Q: How does a small protein hold on to a surface where leucines sit among arginines and aspartates? It has to cover the greasy side chains without stranding the charged ones away from water. The target is a bacterial DOT1 domain-containing protein, and the binder is a helical minibinder of 94 residues.

The target sequence is: MPSHFLAAPILPTVPKARDLLDRLDNLRWDWQLGIRTRGVVATTKPDANHYATMGYRFVGRIVDALSLGPDDVFVDVGSGRGRVLCCAARRTCRSVVGIEYAPDLCRDACRNAESLRGRRTAIAVHNGLAESFDYSRATVVFLFNPFGASTLDRVLEKLRADRDGQPLRLAFANPDASQDDVFRRHSWLQPFDRWEKQIGGAEHGVAFHHSR

The starting binder is: MSKAQKELEKFKKRFKKIQKKLSKADEIDEDDLADFLDSVWDDMFFLFEDMFEYLEKLPDDVPEKKAIAEYFVKVFAVLFKLAETLKEIEKKRN

Predicted complex (target, then binder):
Amino acid sequence: MPSHFLAAPILPTVPKARDLLDRLDNLRWDWQLGIRTRGVVATTKPDANHYATMGYRFVGRIVDALSLGPDDVFVDVGSGRGRVLCCAARRTCRSVVGIEYAPDLCRDACRNAESLRGRRTAIAVHNGLAESFDYSRATVVFLFNPFGASTLDRVLEKLRADRDGQPLRLAFANPDASQDDVFRRHSWLQPFDRWEKQIGGAEHGVAFHHSR
Amino acid sequence: MSKAQKELEKFKKRFKKIQKKLSKADEIDEDDLADFLDSVWDDMFFLFEDMFEYLEKLPDDVPEKKAIAEYFVKVFAVLFKLAETLKEIEKKRN
């Protein structure tokens, strides 16, 4: 009792306790899966890539909603240290591919892919620009707001050209209004679901599209 | 009892059940302990998620909101200790 009482002045407020809960939960997932993605949560906040801060439980819900099957090629655009890649690869599909521009993040993702417990599908990490990747084999594409509207427009056009009328499903997490406008201009992609950000529910909004 | 006080008592009851489950950890085989503690963690996580959602929707002028928030934070210390225990178990597995 005395030691518990002495700890009370350091207890976080409710908002800080929720933030700590989420961080601890994601560290526990890292430990369970045998990978290390935690540093991205703590150190990458000032840059545009929030990818490593999206929680494992939410990633799992998105991957499940995309319904990966044995013939699917899953592509994560802006894959960071590979949290999404590792989650997708714990399902059975043909392959899981990450596209990441930063060489040090690619090295971390490769290390995580090698260490992953319960992997069912091979992971490949491509160090390069999303605008330059060959999407001809991509059947499912995931993006966590990796870049602004101008780059998104170019990537969606590359996807259209490379798929050349073949089927595609796509999830875009945390879109802003300008990015939603880009999707509306790409009529070859038809929306089929939308999650709204909710307390106690979806961590971010998610826009789901499939090819016409 | 007010609606908010009734909800707080429901949260307390769920937490007591989880603490009872956790107290059985000494009876769990070493090979199964990590999986057992992960299941306790999931129970705790969903309890905290439900408590947080309730607190976010509860108007600030509800008298019980402070007591519920204090209970939320008090229970968080238990979750933090569980996380440290899982970390130590994972170190031994690697």
């Amino acid at each position: 009792m005395p030691s518990h009482f002495l700890a009370a002045p350091i207890l976080p407020t409710v908002p800080k306790a929720r933030d700590l809960l989420d961080r601890l939960d994601n560290l526990r997932w890292d430990w369970q899966l045998g990978i290390r993605t935690r540093g991205v949560v703590a150190t990458t906040k000032p840059d545009a890539n929030h990818y490593a801060t999206m929680g494992y439980r939410f990633v799992g819900r998105i991957v499940d909603a995309l319904s990966l099957g044995p013939d699917d090629v899953f592509v994560d655009v802006g894959s960071g240290r590979g949290r999404v890649l590792c989650c997708a690869a714990r399902r059975t599909c043909r392959s899981v591919v990450g596209i990441e521009y930063a060489p040090d993040l690619c090295r971390d993702a490769c290390r995580n892919a090698e260490s992953l417990r319960g992997r069912r599908t091979a992971i490949a990490v491509h160090n390069g620009l999303a605008e330059s990747f060959d999407y001809s084999r991509a059947t499912v594409v995931f993006l966590f707001n990796p870049f602004g509207a101008s780059t998104l427009d170019r990537v969606l056009e590359k996807l259209r050209a490379d798929r050349d009328g073949q089927p595609l499903r796509l999830a875009f997490a945390n879109p802003d209004a300008s990015q939603d406008d880009v999707f509306r201009r790409h009529s070859w992609l038809q929306p089929f679901d939308r999650w709204e950000k909710q307390i106690g529910g979806a961590e971010h909004g998610v826009a789901f599209h499939h090819s016409r | 009892m007010s609606k908010a006080q009734k909800e707080l008592e429901k949260f307390k009851k769920r937490f007591k059940k989880i603490q009872k489950k956790l107290s059985k950890a000494d009876e769990i085989d070493e090979d199964d302990l990590a999986d057992f503690l992960d299941s306790v963690w999931d129970d705790m996580f969903f309890l905290f998620e439900d408590m947080f959602e309730y607190l976010e929707k509860l108007p600030d002028d509800v008298p019980e909101k402070k007591a519920i928030a204090e209970y939320f934070v008090k229970v968080f210390a238990v979750l933090f200790k569980l996380a440290e225990t899982l970390k130590e178990i994972e170190k031994k597995r690697n």

A: Every structure and outcome here is a computational estimate, and none has been measured. The starting binder has no reliably predicted position on the target, so its contacts are unknown. Each mutation is made on the best design so far, the working design, and compared with it.

Q: Take D to Y at position 38, in the binder's second helix. Where does that design stand relative to the start?

A: Behind it in predicted binding, so the start remains the working design. The variant cannot be placed reliably either, so no contacts explain the decline.

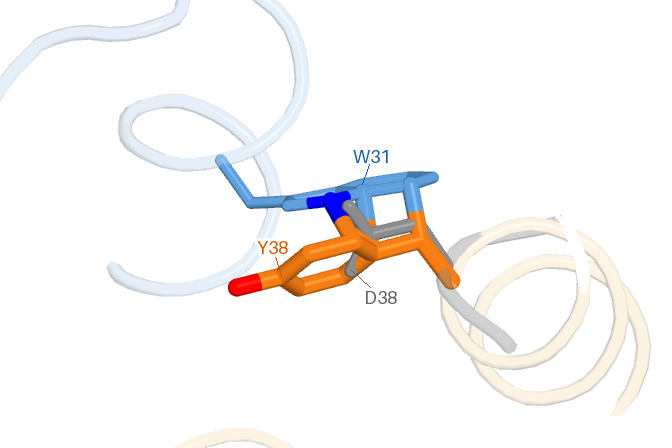
D to Y at position 38 near target W31, with the old binder laid onto the new pose, the old side chain gray, the new one orange and target residues blue. The close-ups each come from a single predicted structure, whose polar contacts are dashed; the discussion ignores those that don't recur across predictions.

Q: Suppose I drop D to Y at position 42, one turn along that helix. Would I miss a better binder?

A: No, predicted binding declines, and D42 stays. The mutation trades a small acid for a large aromatic ring, but without a trustworthy pose the cause is unclear.

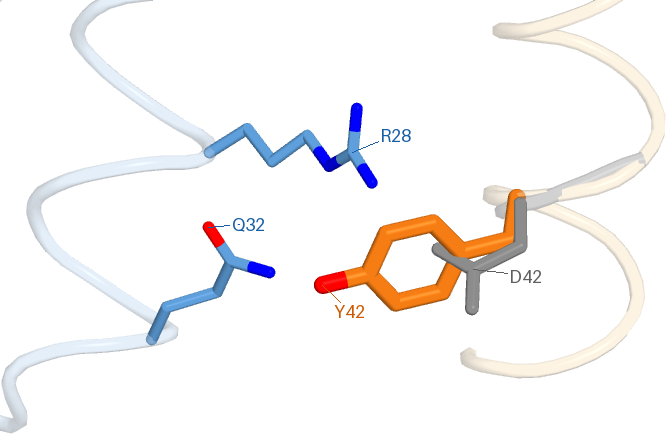
D to Y at position 42, with target R28 and Q32 and the old binder laid onto the new pose.

Q: Would L to I at position 79, in the third helix, leave the binder holding the target any differently?

A: Yes, far more strongly in the prediction, and this becomes the working design. The complex now has a credible pose, though I79 only grazes target L21 and L24. Such light contact does not explain so large a gain. Isoleucine branches closer to the backbone than leucine, which may alter how this helix settles against its neighbours.

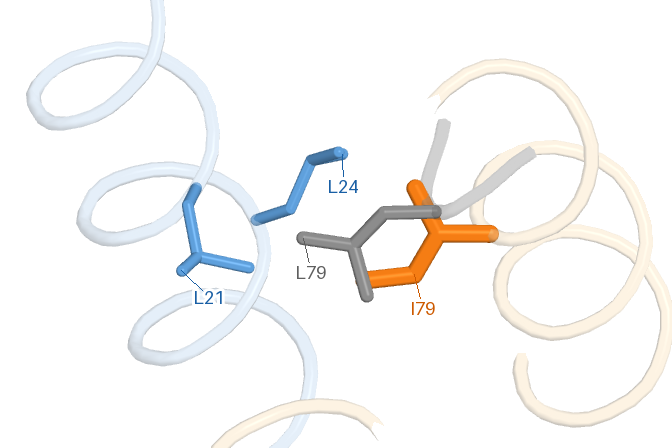
L to I at position 79, with target L21 and L24.

Q: With I79 in place, binder F76 in the same helix rests on target L20 and L21. What is the expected affinity change for F to V at position 76?

A: A large decrease, and the pose becomes uncertain. Valine is hydrophobic too, but probably too short to fill the space the ring occupies against those leucines.

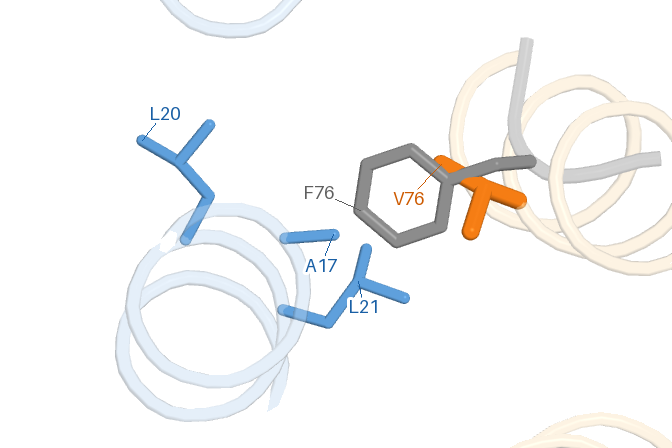
F to V at position 76, with target A17, L20 and L21.

Q: F to Y at position 76 adds a hydroxyl to that ring beside the two target leucines. How does it compare with the working design?

A: It falls far behind in modelled binding, with no dependable placement. The hydroxyl may crowd the site, or sit among nonpolar side chains without a hydrogen-bond partner to replace water.

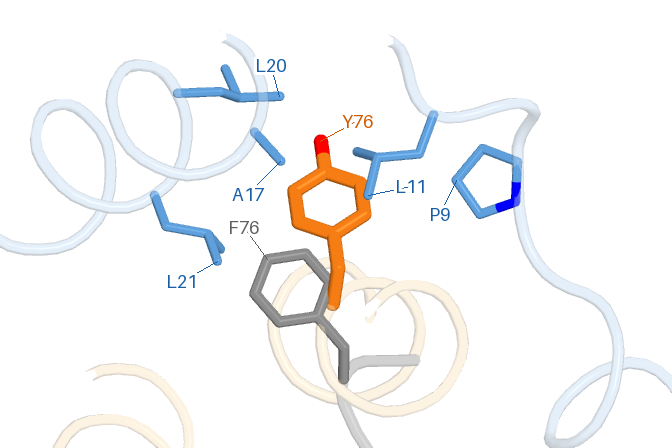
F to Y at position 76, with target P9, L11, A17, L20 and L21.

Q: In the second helix, binder F52 lies against target V14, A17, R18 and L21. If I skip F to D at position 52, do I lose a better binder?

A: No, computed binding drops sharply and the binder has no clear position. Aspartate would put a charge against a mostly nonpolar patch while covering less of it, and both are probably costly.

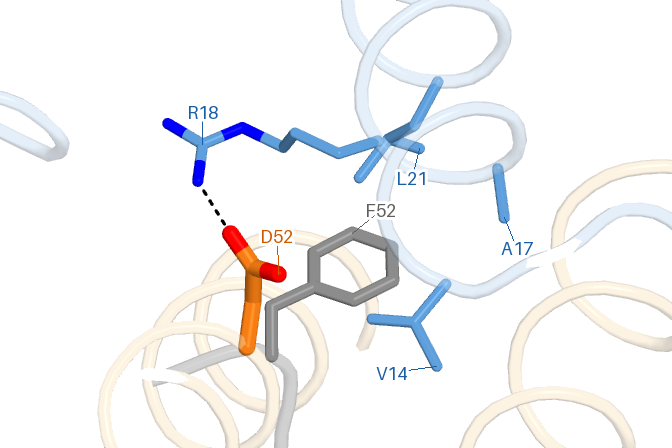
F to D at position 52, with target V14, A17, R18 and L21.

Q: At the end of the third helix, binder R93 touches target R117, bringing two positive charges close. Would R to W at position 93 change binding?

A: Yes, it is predicted to be much weaker, and the pose is no longer reliable. Removing a repulsion sounds helpful, but arginines can stack their flat ends, and nearby acids can offset the charge. Bulky tryptophan may not fit that arrangement.

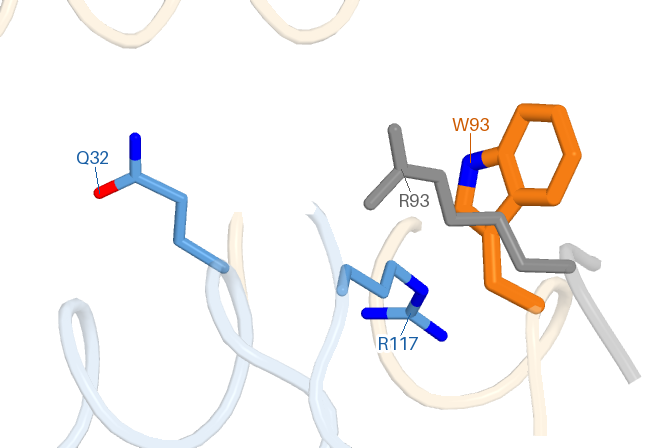
R to W at position 93, with target Q32 and R117 and the variant laid onto the earlier design's pose.

Q: Binder E49, in the second helix, only brushes target R18. What affinity change is expected from E to F at position 49?

A: A steep decrease, with no settled pose. That faint contact does not account for it. Perhaps this spot near the target's charged residues suits a side chain that is comfortable in water.

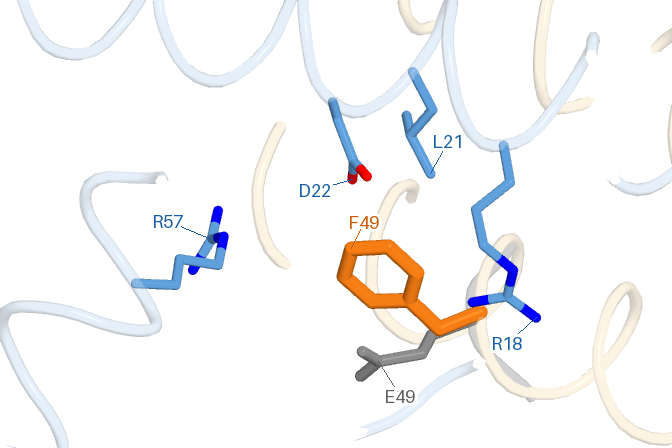
E to F at position 49, with target R18, L21, D22 and R57 and the variant laid onto the earlier design's pose.

Q: Back to binder F52, lying on target V14, A17, R18 and L21. Where does F to V at position 52 stand?

A: Far behind the working design in predicted binding. V52 keeps target V14 and R18 but loses A17 and L21. Elsewhere, binder F48 picks up target A17, and binder I79 settles on target L21 while binder F76 leaves it. Valine seems too small, and the shifts around it apparently fail to compensate.

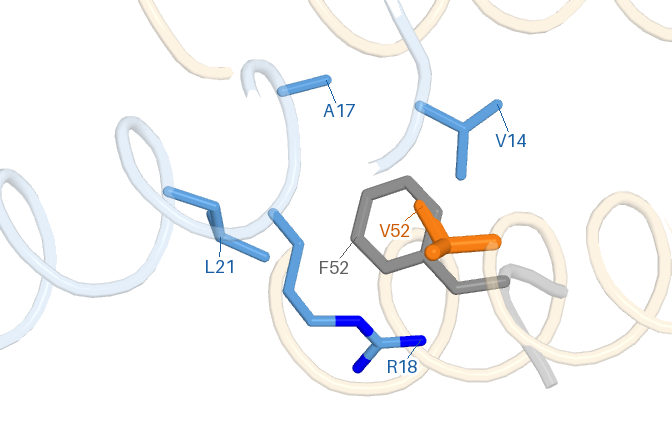
F to V at position 52, with target V14, A17, R18 and L21.

Q: Binder F46, also in the second helix, makes glancing contact with target R57. Would leaving out F to Q at position 46 mean missing an improvement?

A: No, modelled binding falls a long way and the placement becomes doubtful. The old contact is too slight to explain this, though the ring may also support the binder's own fold.

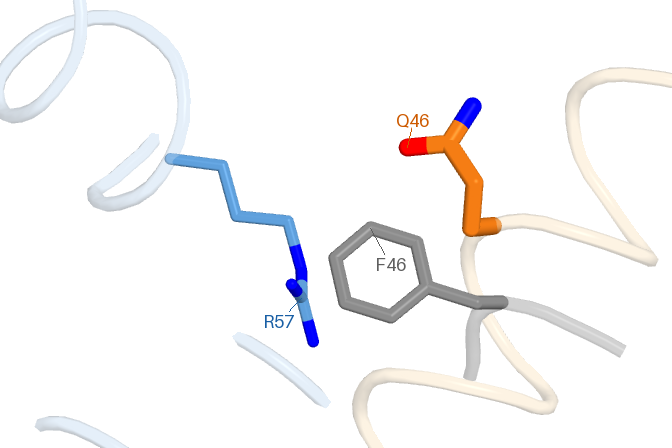
F to Q at position 46, with target R57.

Q: Would R to Y at position 93, replacing the arginine that leans on target R117, make any difference?

A: Yes, predicted binding is far weaker, without a trustworthy pose. Tyrosine and tryptophan both fare badly here, which suggests that arginine's flexibility or charge offers something these rings lack.

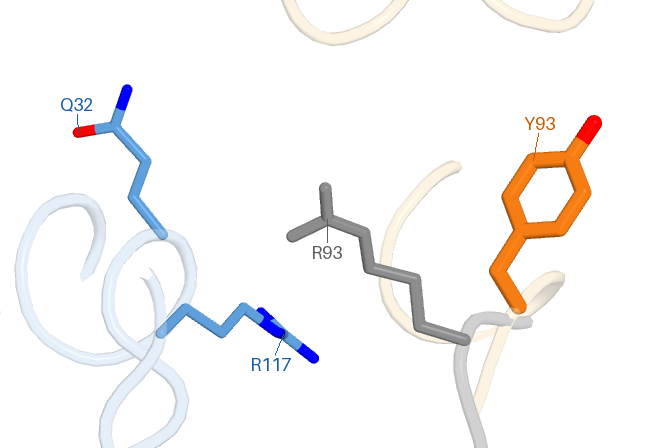
R to Y at position 93, with target Q32 and R117.

Q: What is the expected affinity change for F to I at position 76, where the ring meets target L20 and L21?

A: A large decrease, and the binder's position is again uncertain. Given the valine and tyrosine results, the site appears to favor a large, flat side chain with no polar tip. The working design still differs from the start only by I79.

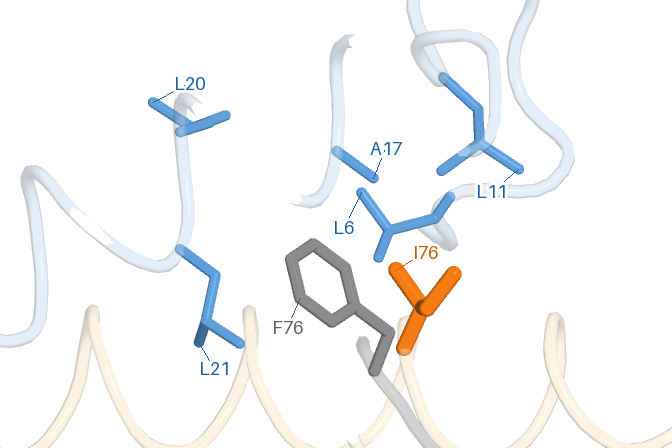
F to I at position 76, with target L6, L11, A17, L20 and L21.

Q: In that design, binder D38 forms a salt bridge with target R28, and both touches and hydrogen-bonds to target Q32. Where does D to F at position 38 stand?

A: Ahead in predicted binding, so F38 joins I79 in the working design. The ring lies against target R28 and Q32, while the polar bonds disappear and binder L86 loses contact with target R28. Arginine and glutamine offer flat ends and carbon stems, and covering these may be worth more than an exposed salt bridge. The earlier decline with tyrosine could reflect its hydroxyl or the absence of I79, and these designs cannot separate the two.

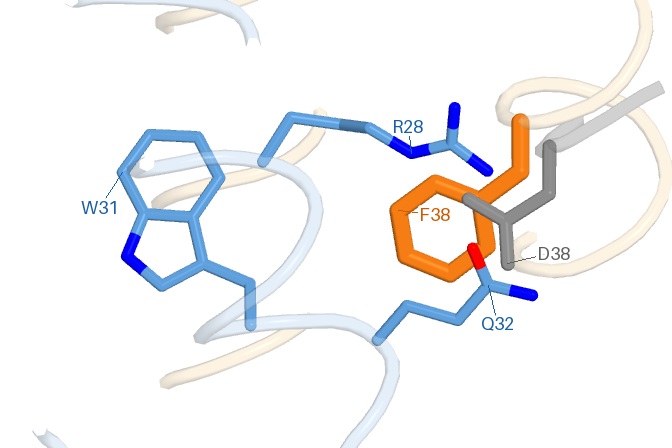
D to F at position 38, with target R28, W31 and Q32.

Q: Binder F45, midway along the second helix, contacts target L21, D25 and R57. If I pass over F to R at position 45, am I missing a better binder?

A: No, computed binding declines greatly and no clear pose remains. Arginine could in principle pair with target D25, but it would probably cover target L21 poorly and bring a like charge near target R57.

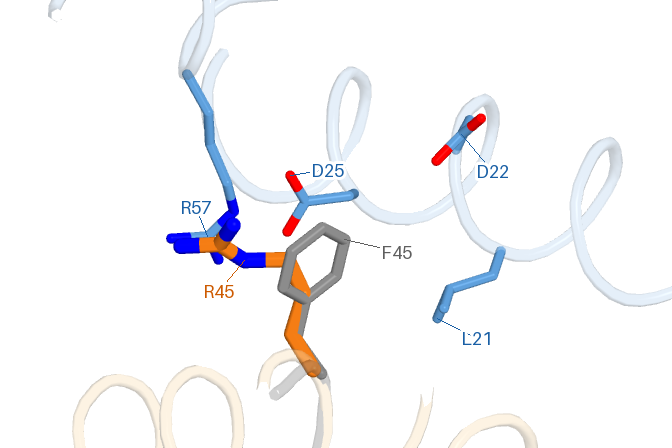
F to R at position 45, with target L21, D22, D25 and R57 and the variant laid onto the earlier design's pose.

Q: In the current working design, binder F52 rests on just V14 and R18 of the target. Would F to L at position 52 alter binding?

A: Yes, it is predicted to be stronger, and L52 is carried forward. Leucine reaches target A17 as well as V14 and R18. Binder F46 now sits against target R57, while binder F80 loses target L20. Leucine may fit this patch more snugly than the rigid ring, with reach that valine lacks.

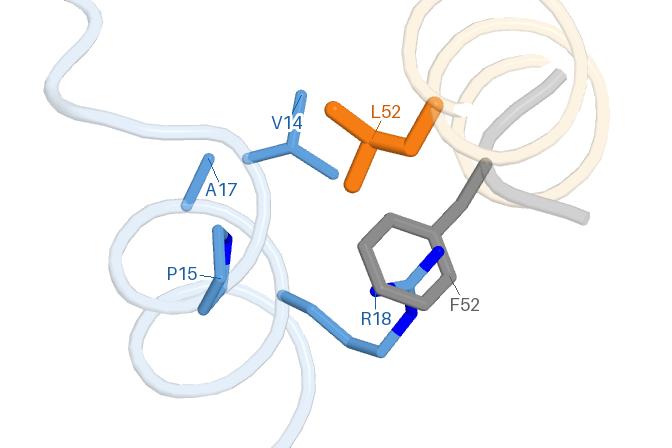
F to L at position 52, with target V14, P15, A17 and R18.

Q: With that leucine on target V14, A17 and R18, what affinity change is expected for L to I at position 52?

A: A large decrease, so L52 stays. I52 keeps target A17 and R18 but loses V14. Binder F46 also comes away from target R57, and binder I79 from target L21. The two side chains are isomers, so shape is the likely cause. Isoleucine, like valine, branches next to the backbone, which seems to suit this helical position poorly.

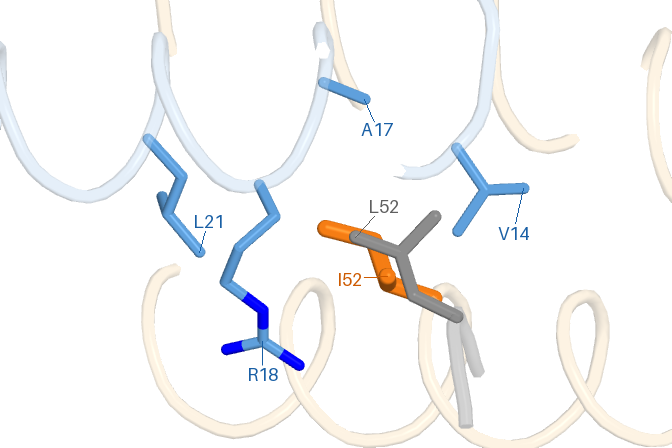
L to I at position 52, with target V14, A17, R18 and L21.

Q: Which design is best overall?

A: The one combining L to I at position 79, D to F at position 38 and F to L at position 52. It is predicted to bind far better than the start, and its interface is modelled with confidence.

Its sequence is: MSKAQKELEKFKKRFKKIQKKLSKADEIDEDDLADFLFSVWDDMFFLFEDMLEYLEKLPDDVPEKKAIAEYFVKVFAVIFKLAETLKEIEKKRN

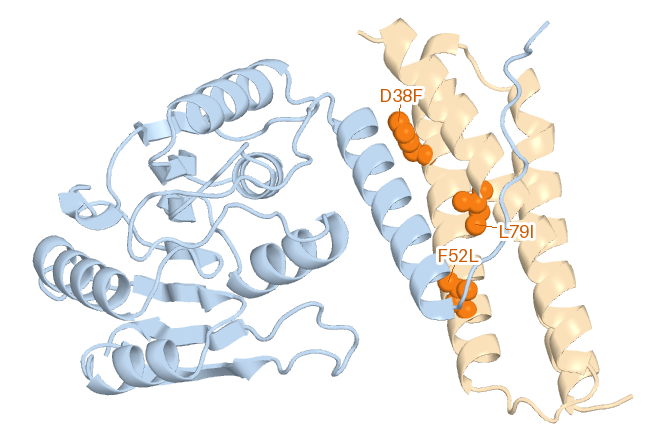
The whole final complex, with the target pale blue, the binder pale orange and the side chains that differ from the start as orange spheres.

Q: So what does this target want from a binder?

A: The predictions favor a closely fitted hydrophobic face across two helices. Phenylalanine is preferred at binder position 45, over target L21, D25 and R57, and at 76, which finally rests on target L11 and L20. Position 52 favors leucine against target V14, A17 and R18, whereas 79 favors isoleucine beside target L21. With I79 present, phenylalanine at 38 suits target R28 and Q32. Binder W41, F48 and F80 also cover target leucines, and binder L86, K87 and E90 meet target W31, though no mutation tests them.

Modelled salt bridges border that face, joining binder D42 to target R28 and R57, binder E56 to target R18, and binder E90 to target R117. The predictions favor keeping the binder's D42, F46, E49 and R93 over the replacements tried. They disfavor arginine at 45, aspartate, valine or isoleucine at 52, and smaller side chains or a hydroxyl at 76. Hydrophobicity alone is a poor guide here, since the same leucine-to-isoleucine mutation greatly improves predicted binding at 79 and greatly weakens it at 52.